# Mutating a minibinder against a bacterial DUF4242 domain-containing protein

Target sequence: MVKEHFSRHYLVVHTFVSDEARKAYLTPPERRDPPEKRQSERQWAMNSNGEFAQCMQTWVGNDDFLYCHWMAESEDDVYRQLDEFGLEGNVVSSMVSEMFQFMSAYRDSDQILQQFPEESDKW

Starting binder sequence: NRKAKALFVFLERAKRSAKETSPGNKSSIQEIAVLLSMARRKIRELKANGEASPEIIAELKREHREAVRELAKLRSQ

Predicted starting complex, target first:
């Protein structure tokens, strides 16, 4: 079930709480999950849409850090959603930073690039 | 404080990453540098917002300095 859109953007940097958590998280689905539990991108997106926040994109590299784009109404709501998913403190530890602009080729929009945040002159 | 706890874990992993990164891996070195700059900003926010005691802030700053020192060692190789 799709929730109403969240309005604020967050760059969330995750690091794994342990080497064991990292190994478990990065184990390919075909070695970890039976076929019926392996998520498509569509299913991931549906499952990433929570009551308090939604993960919009995730980038997984070959190091100790994951990068995600989250939408929520506050930083605390991102942490609350991570708690509800059983992630914060159990799998990852997260540093959450609000971002003022999100641009994506997938949106196919006429949004004009913003040079300065409306409420800040600190560029 | 969950935000402070998260920062302690983050700084510990950043220090480990700096120790384990090859000196020739310039992209990883730059990644660690950016992450430490973000962590410094988050520490300043915790202090400014009164979200952590002065003792916790001092400890976070010490951990950040240690991580920066590890990155400096890596860059000098």
């Amino acid at each position: 079930m799709v929730k109403e859109h969240f309005s604020r953007h967050y760059l969330v940097v995750h690091t794994f709480v342990s080497d064991e958590a990292r190994k478990a998280y990065l184990t390919p689905p075909e070695r970890r999950d039976p076929p019926e539990k392996r998520q498509s991108e569509r299913q991931w997106a549906m499952n990433s849409n929570g009551e308090f926040a939604q993960c919009m994109q995730t980038w997984v590299g070959n190091d100790d850090f994951l990068y995600c784009h989250w939408m929520a109404e506050s930083e605390d709501d991102v942490y609350r959603q991570l708690d509800e998913f059983g992630l914060e403190g159990n799998v990852v530890s997260s540093m959450v930073s609000e971002m003022f602009q999100f641009m994506s080729a997938y949106r196919d929009s006429d949004q004009i690039l913003q040079q300065f945040p409306e409420e800040s002159d600190k560029w | 404080n969950r935000k402070a706890k998260a920062l302690f874990v983050f700084l510990e992993r950043a220090k480990r990453s700096a120790k384990e990164t090859s000196p020739g891996n310039k992209s990883s070195i730059q990644e660690i540098a950016v992450l430490l700059s973000m962590a410094r900003r988050k520490i300043r926010e915790l202090k400014a917002n009164g979200e952590a005691s002065p003792e916790i802030i001092a400890e976070l700053k010490r951990e950040h300095r240690e991580a920066v020192r590890e990155l400096a060692k890596l860059r000098s190789q």

All structures and binding changes here are computational predictions, not measurements.

## Round 1: arginine 2 to phenylalanine, alanine 39 to proline

In the binder's first helix, Arg2 rests against target Tyr79 and forms a salt bridge with target Asp83. Ala39, in its second helix, grazes target Met95.

Together, the mutations are expected to reduce affinity, so the starting sequence remains the working design. The variant cannot be placed reliably on the target, but chemistry suggests two costs: phenylalanine cannot form a salt bridge, and proline interrupts a helix's backbone hydrogen bonding.

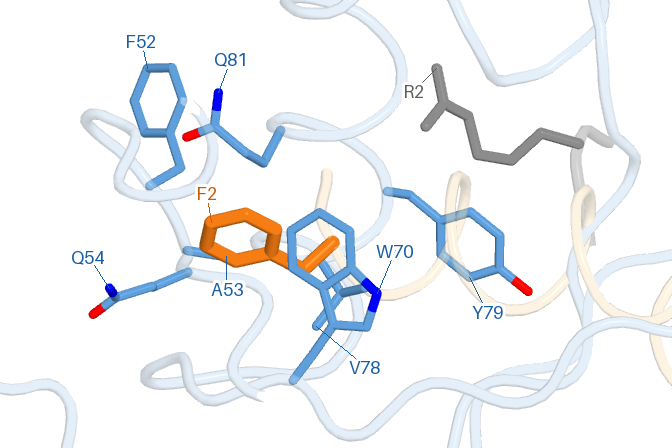
Arginine 2 to phenylalanine, overlaid on the earlier pose, with the old side chain gray, the new one orange and target residues, including Trp70, Val78 and Tyr79, blue. Dashes in these pictures mark polar contacts in a single prediction; the text goes by what most predictions agree on, which may be fewer bonds.

## Round 2: arginine 16 to lysine, serine 17 to phenylalanine

Further along the binder's first helix, Arg16 pairs with target Asp19, while Ser17 only brushes target Asp64 and Phe65.

This pair is expected to enhance affinity, and both mutations enter the working design. Lys16 keeps the salt bridge, and Phe17 lies against target Asp63 and Phe65. The ring probably covers surface that serine could hardly reach, although other contacts also shift and neither mutation is tested alone.

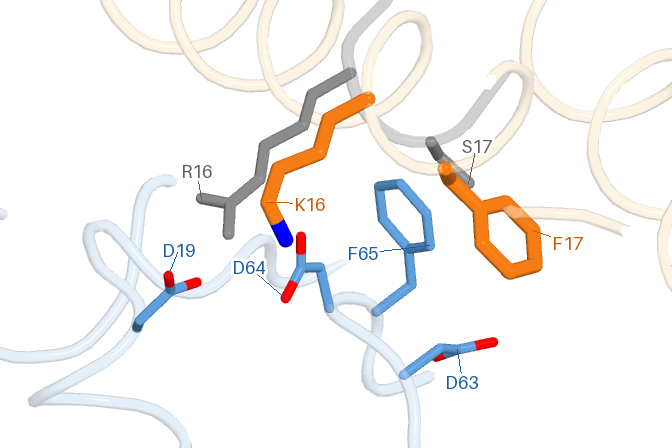
Serine 17 to phenylalanine and arginine 16 to lysine, with target Asp19, Asp63, Asp64 and Phe65.

## Round 3: arginine 13 to tyrosine, lysine 16 to arginine

Binder Arg13, in the first helix, touches the target's Thr15, Ser18 and Phe65 and bridges to its Asp19 and Asp64, though near its positive Arg22. Binder Lys16 shares Asp19.

Predicted affinity falls, and the mutations are dropped. No dependable binding geometry emerges. Since arginine at 16 formed a salt bridge earlier, losing the charge at 13 is the likelier cause.

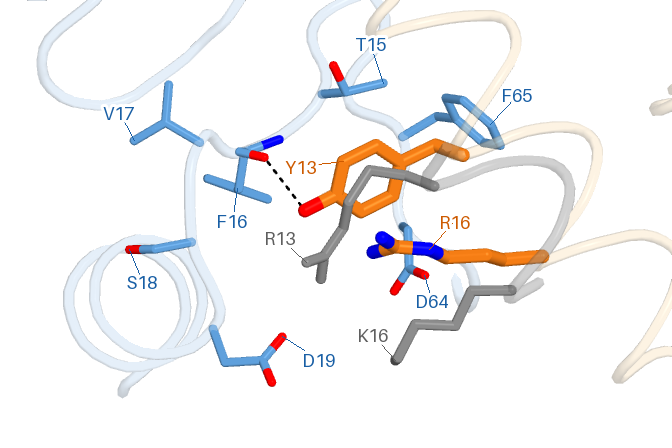
Arginine 13 to tyrosine and lysine 16 to arginine, with target Thr15, Asp19, Asp64 and Phe65.

## Round 4: leucine 7 to phenylalanine, arginine 13 to lysine, glutamate 31 to aspartate

On the binder's first helix, Leu7 touches target Met95 and Arg13 bridges target Asp19 and Asp64. On its second, Glu31 hydrogen-bonds to target Tyr67, near the negative target Asp63.

The combination is expected to reduce affinity and is set aside. Its contacts are uncertain. Every charge is preserved, which suggests that side-chain shape or reach matters at one or more of these positions.

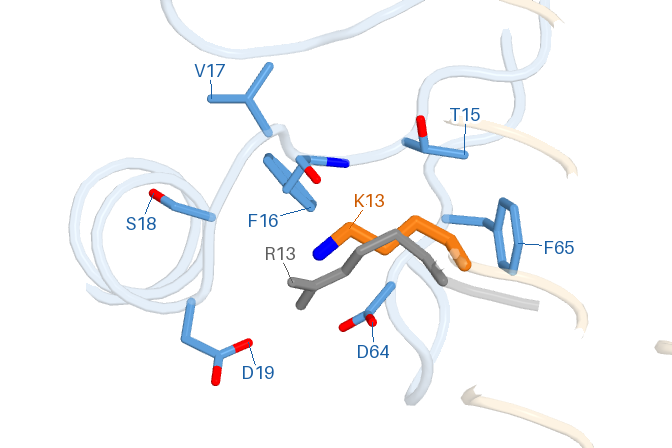
Arginine 13 to lysine, with target Thr15, Ser18, Asp19 and Asp64.

## Round 5: phenylalanine 17 to glycine, lysine 42 to alanine

Binder Phe17 covers target Asp63 and Phe65. Lys42, in the binder's second helix, pairs with target Glu75, touches target Met95 and hydrogen-bonds to the backbone of target Val96.

Modelled affinity declines, leaving the working design unchanged. The variant's placement is unresolved, but neither small replacement could plausibly maintain those contacts, and flexible glycine may also loosen the helix.

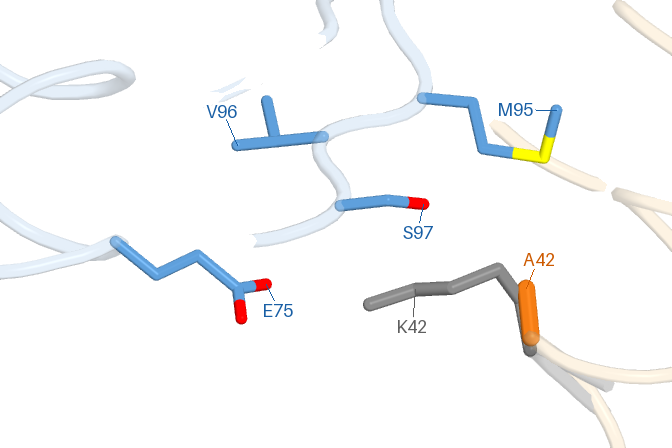
Lysine 42 to alanine, with target Glu75, Met95, Val96 and Ser97.

## Round 6: lysine 3 to leucine, lysine 42 to alanine

Near the start of the binder, Lys3 lies against target Tyr79 and forms salt bridges with target Glu75 and Asp76. Binder Lys42 also pairs with Glu75.

These mutations are expected to reduce affinity sharply and are discarded. There is no trustworthy structure to inspect, but removing two positive charges from the same acidic patch is a plausible explanation.

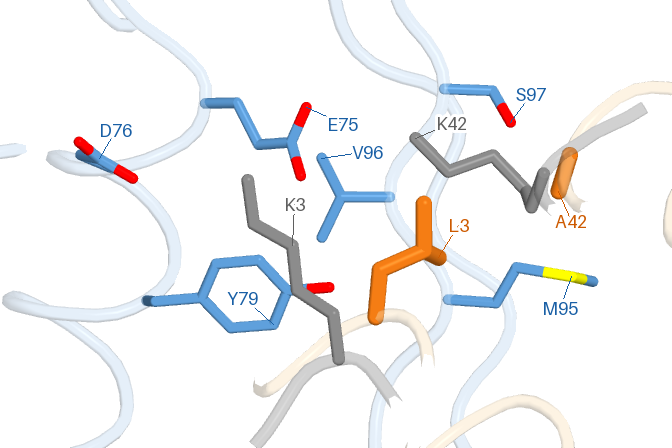
Lysine 3 to leucine and lysine 42 to alanine, with target Glu75, Asp76, Tyr79 and Val96.

## Round 7: lysine 5 to aspartate, glutamate 31 to aspartate

Binder Lys5, in the first helix, skims target Ser93, and binder Glu31 hydrogen-bonds to target Tyr67.

The prediction is reduced affinity, so neither mutation stays. Asp5 has no lasting target contact, and Asp31 loses the hydrogen bond while remaining near target Asp63. The shorter acid may keep the repulsion without the compensation, and packing gained elsewhere apparently does not make up the difference.

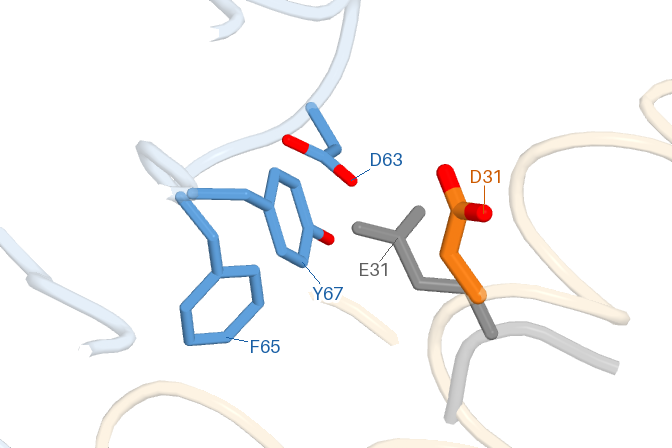
Glutamate 31 to aspartate, with target Asp63, Phe65 and Tyr67.

## Round 8: alanine 6 to serine, arginine 65 to glutamine

Ala6, in the binder's first helix, sits against target Ser93 and Ser94. Arg65, in its third, makes no regular contact with the target.

Affinity is expected to stay about the same, and the working design stands. Ser6 hydrogen-bonds to target Glu88 and makes a backbone hydrogen bond with target Ser93, while binder Phe10 gains packing. New hydrogen bonds may bring little net benefit because polar groups must first give up their bonds to water.

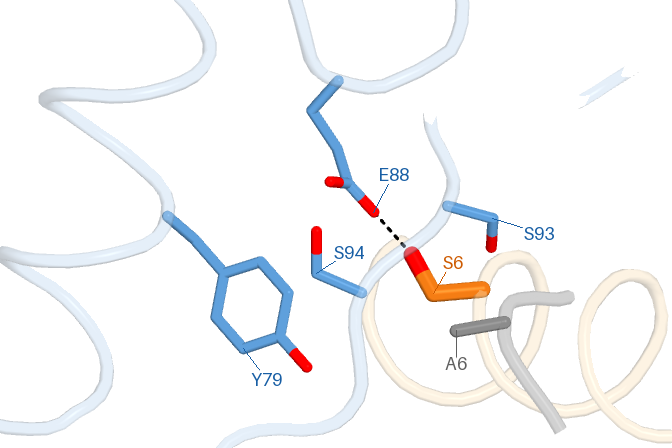
Alanine 6 to serine, with target Tyr79, Glu88, Ser93 and Ser94.

## Round 9: lysine 3 to tyrosine, arginine 13 to glutamate

These binder residues serve separate acidic patches: Lys3 meets target Glu75 and Asp76, and Arg13 meets target Asp19 and Asp64.

A large loss of affinity is predicted, and the pair is rejected. Although the new contacts cannot be established, tyrosine removes a positive charge from one patch, and glutamate probably repels the other.

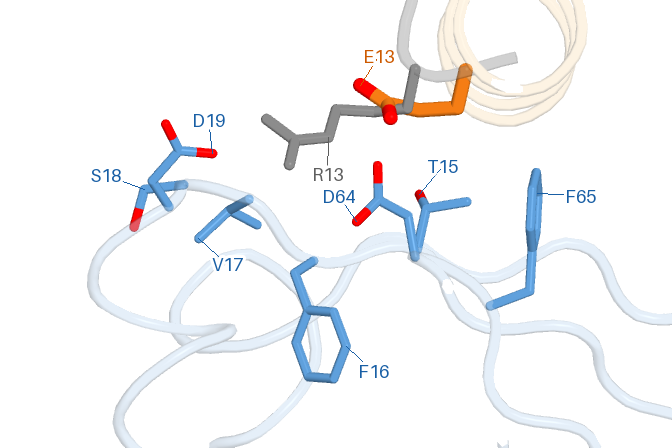
Arginine 13 to glutamate, with target Thr15, Asp19, Asp64 and Phe65.

## Round 10: valine 9 to leucine, arginine 13 to tyrosine

Binder Val9 touches target Thr15 and Ser93, one helical turn from binder Arg13 and its salt bridges.

The mutations are expected to reduce affinity and are not kept. The binding arrangement is again uncertain. Tyr13 is shared with round 3, which casts suspicion on it, though the larger Leu9 could also crowd the interface.

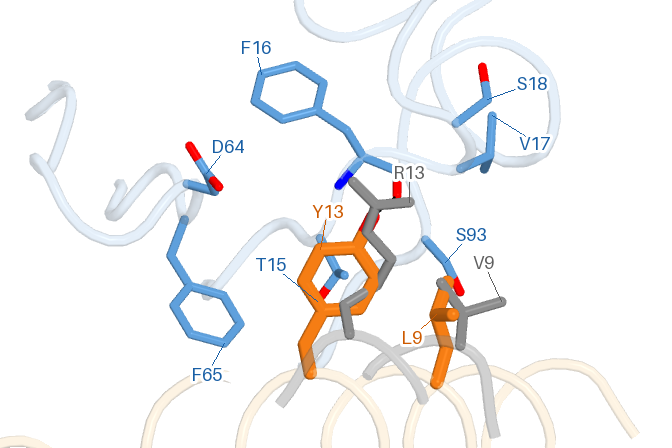
Arginine 13 to tyrosine and valine 9 to leucine, with target Thr15, Asp64, Phe65 and Ser93.

## Round 11: alanine 6 to serine, alanine 14 to leucine, isoleucine 32 to valine

In the binder's first helix, Ala6 contacts target Ser93 and Ser94, and Ala14 just reaches target Phe65. Ile32, in its second, has no consistent target partner.

This set is expected to enhance affinity greatly, and all three mutations join the working design. Ser6 repeats its round 8 hydrogen bonds, binder Phe10 again gains packing, Leu14 settles against target Phe65, and Val32 stays out of contact. Because Ser6 brought no clear gain earlier, Leu14's hydrophobic contact is an attractive explanation, but it cannot be separated from Val32 or a combined effect.

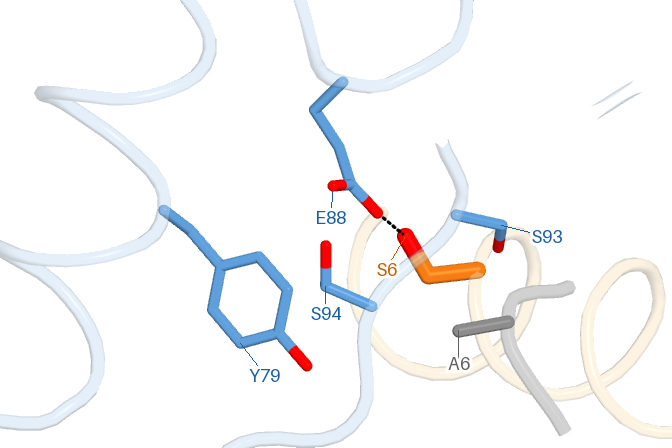
Alanine 6 to serine, shown beside target Tyr79, Glu88, Ser93 and Ser94.

## Round 12: methionine 38 to glutamate, lysine 42 to alanine

On the binder's second helix, Met38 leans on target Met95, while Lys42 engages target Glu75 and the backbone of target Val96.

Computed affinity drops steeply, so both original residues stay. Neither replacement holds a target contact, and the binder shifts position. This suggests that the hydrophobic contact and the lysine together help anchor the helix.

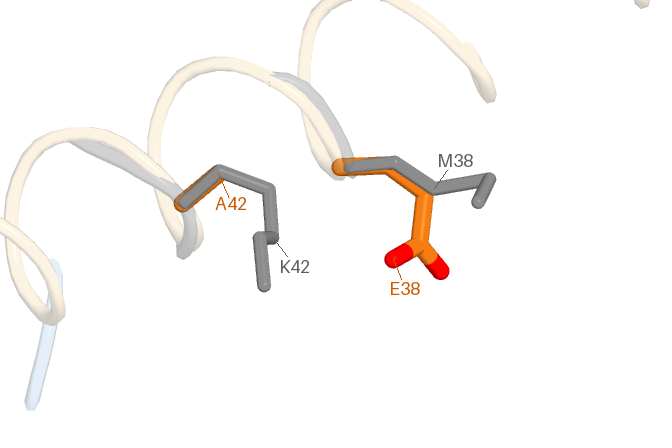
Lysine 42 to alanine and methionine 38 to glutamate, with the old binder overlaid on the new pose and no target residue near enough to draw.

## Round 13: leucine 35 to isoleucine, alanine 39 to glutamate

Leu35, in the binder's second helix, fits against target Val13, Phe65 and Tyr67. Binder Ala39 scarcely meets target Met95.

The pair is expected to reduce affinity substantially and is dropped. Ile35 retains only Phe65, and Glu39 presses against Met95. Isoleucine branches closer to the backbone and may fit this patch poorly, while a charge beside nonpolar methionine could add a further cost.

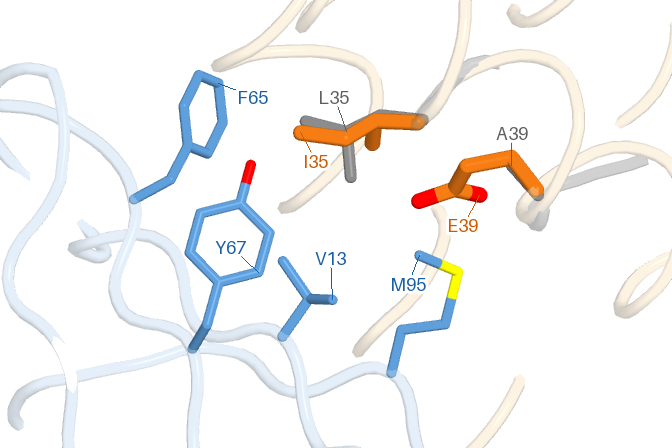
Leucine 35 to isoleucine and alanine 39 to glutamate, with target Val13, Phe65, Tyr67 and Met95.

## Round 14: arginine 2 to lysine, phenylalanine 10 to glutamine

Binder Arg2 pairs with target Asp83. Phe10, midway along the same helix, nestles among target Val13, His14, Thr15, Phe65 and Met95.

Much lower affinity is predicted, and neither mutation is adopted. Lys2 preserves the salt bridge. Gln10 touches Thr15 and Met95 and hydrogen-bonds to the backbones of target Val13 and Ser93, but loses Phe65. Those polar bonds seem a poor substitute for burying an aromatic ring.

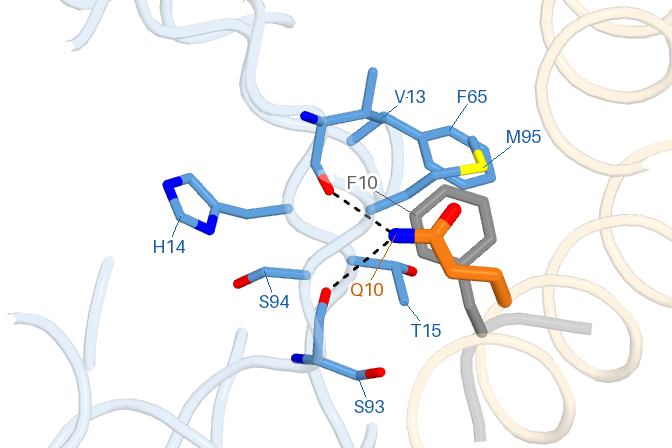
Phenylalanine 10 to glutamine, with target Val13, Thr15, Phe65, Ser93 and Met95.

## Round 15: lysine 3 to tyrosine, arginine 13 to asparagine, phenylalanine 17 to lysine

Binder Lys3 pairs with target Glu75 and Asp76. Binder Arg13 now engages target Asp19 and the backbone of target Phe16, and binder Phe17 covers target Asp63 and Phe65.

The trio is expected to reduce affinity markedly and is discarded. Tyr3 hydrogen-bonds to Asp76, Asn13 keeps the backbone bond, and Lys17 pairs with Asp63. These contacts probably fail to repay the loss of the original salt bridges and the ring at 17.

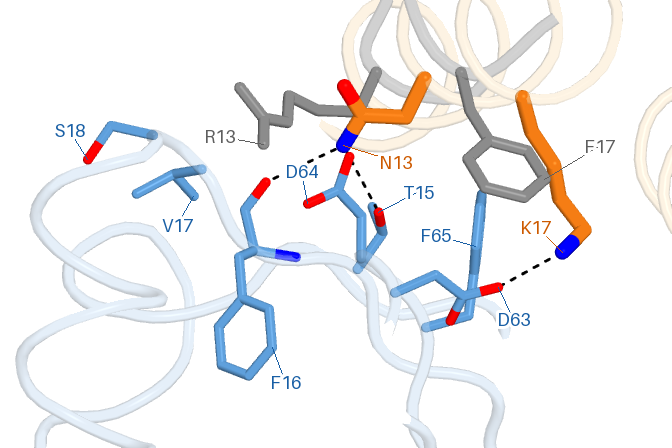
Arginine 13 to asparagine and phenylalanine 17 to lysine, with target Thr15, Phe16, Asp63 and Phe65.

## Round 16: arginine 13 to valine, lysine 16 to arginine, leucine 35 to isoleucine

The binder's Arg13 and Lys16 both pair with target Asp19, and its Leu35 spans target Val13, Phe65 and Tyr67.

Expected affinity decreases, and the working design holds. Val13 of the binder touches target Asp64 and Phe65, Arg16 only skims Asp19 and Asp64, and Ile35 again keeps just Phe65. Both the lost salt bridges and the reduced packing could contribute.

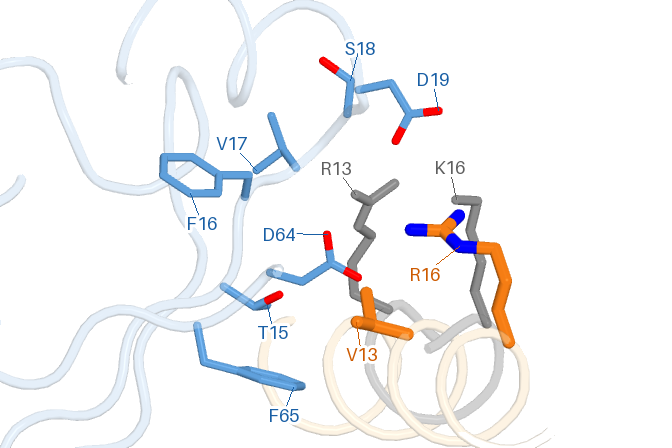
Arginine 13 to valine and lysine 16 to arginine, with target Asp19, Asp64 and Phe65.

## Round 17: lysine 3 to glutamine, glutamate 31 to leucine

Binder Lys3 bridges target Glu75 and Asp76, while binder Glu31 bonds to target Tyr67 beside target Asp63.

These mutations are expected to reduce affinity strongly and are left behind. Gln3 hydrogen-bonds to Asp76 but forms no salt bridge. Leu31 contacts target Phe65 and Tyr67, while binder Leu35 loses Tyr67. Any relief of repulsion at 31 appears outweighed by the interactions surrendered.

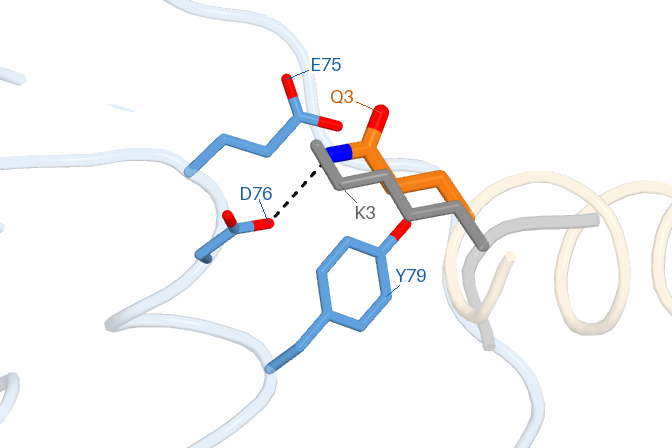
Lysine 3 to glutamine, with target Glu75, Asp76 and Tyr79.

## Round 18: isoleucine 56 to glutamate, valine 68 to threonine

Ile56 and Val68 belong to the binder's third helix, and neither has a persistent contact with the target.

The pair is expected to enhance affinity and is carried into the working design. Glu56 and Thr68 also stay out of contact, so the interface does not explain the result. An indirect effect on the binder's fold is possible.

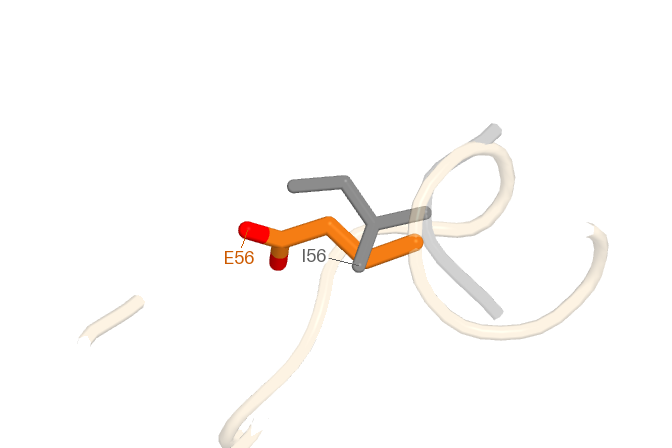
Isoleucine 56 to glutamate, with no target residue close enough to show.

## Round 19: glutamate 31 to arginine, alanine 39 to threonine

Binder Glu31 touches and hydrogen-bonds to target Tyr67, despite the nearby target Asp63. Binder Ala39 lightly contacts target Met95.

Predicted affinity falls sharply, and both mutations are rejected. Arg31 gains a salt bridge with Asp63 but loses Tyr67, and Thr39 rests on Met95. The tyrosine contact may be worth more than the charge pair, or a larger residue at 39 may crowd the site, which would also fit round 13.

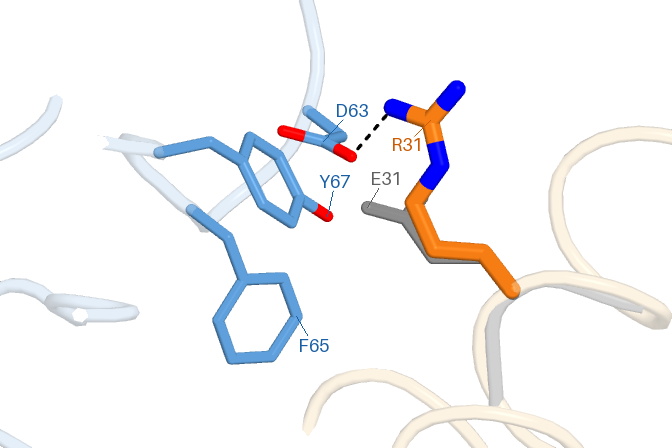
Glutamate 31 to arginine, with target Asp63, Phe65 and Tyr67.

## The final design

The best design is the one from round 18, with far higher predicted affinity than the start. Its new residues are Ser6, Leu14, Lys16, Phe17, Val32, Glu56 and Thr68.

Final sequence: NRKAKSLFVFLERLKKFAKETSPGNKSSIQEVAVLLSMARRKIRELKANGEASPEEIAELKREHREATRELAKLRSQ

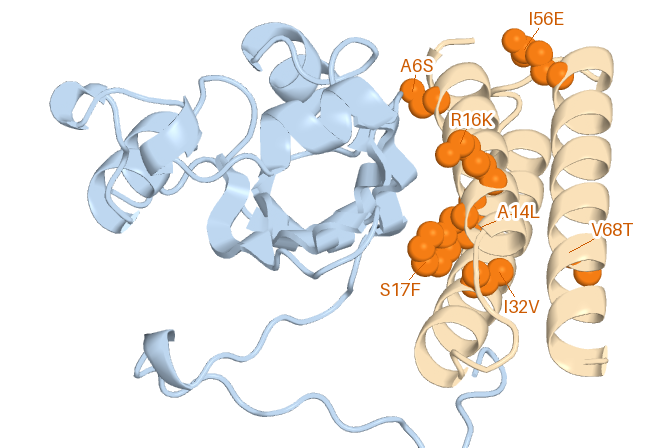
The whole final complex, with the target pale blue, the binder pale orange and side chains that differ from the start as orange spheres.

## What this target wants from a binder

The predictions favor a hydrophobic center over target Val13, Phe65, Tyr67 and Met95, supplied by binder Phe10, Leu14, Phe17 and Leu35, with Leu7 and Met38 alongside. Around it, they favor positive side chains facing the target's acids: binder Lys3 at Glu75 and Asp76, Lys42 at Glu75, Arg13 and Lys16 at Asp19, and Arg2 at Asp83. Binder position 31 is the exception, where a glutamate that reaches target Tyr67 is favored despite a neighboring negative charge.

Because the mutations come in groups, individual preferences remain inferences. Still, the predictions argue against removing the binder's positive charge at 3, 13 or 42, giving up its rings at 10 or 17, using isoleucine at 35, or enlarging Ala39. They also caution against trading close packing for an extra hydrogen bond or salt bridge.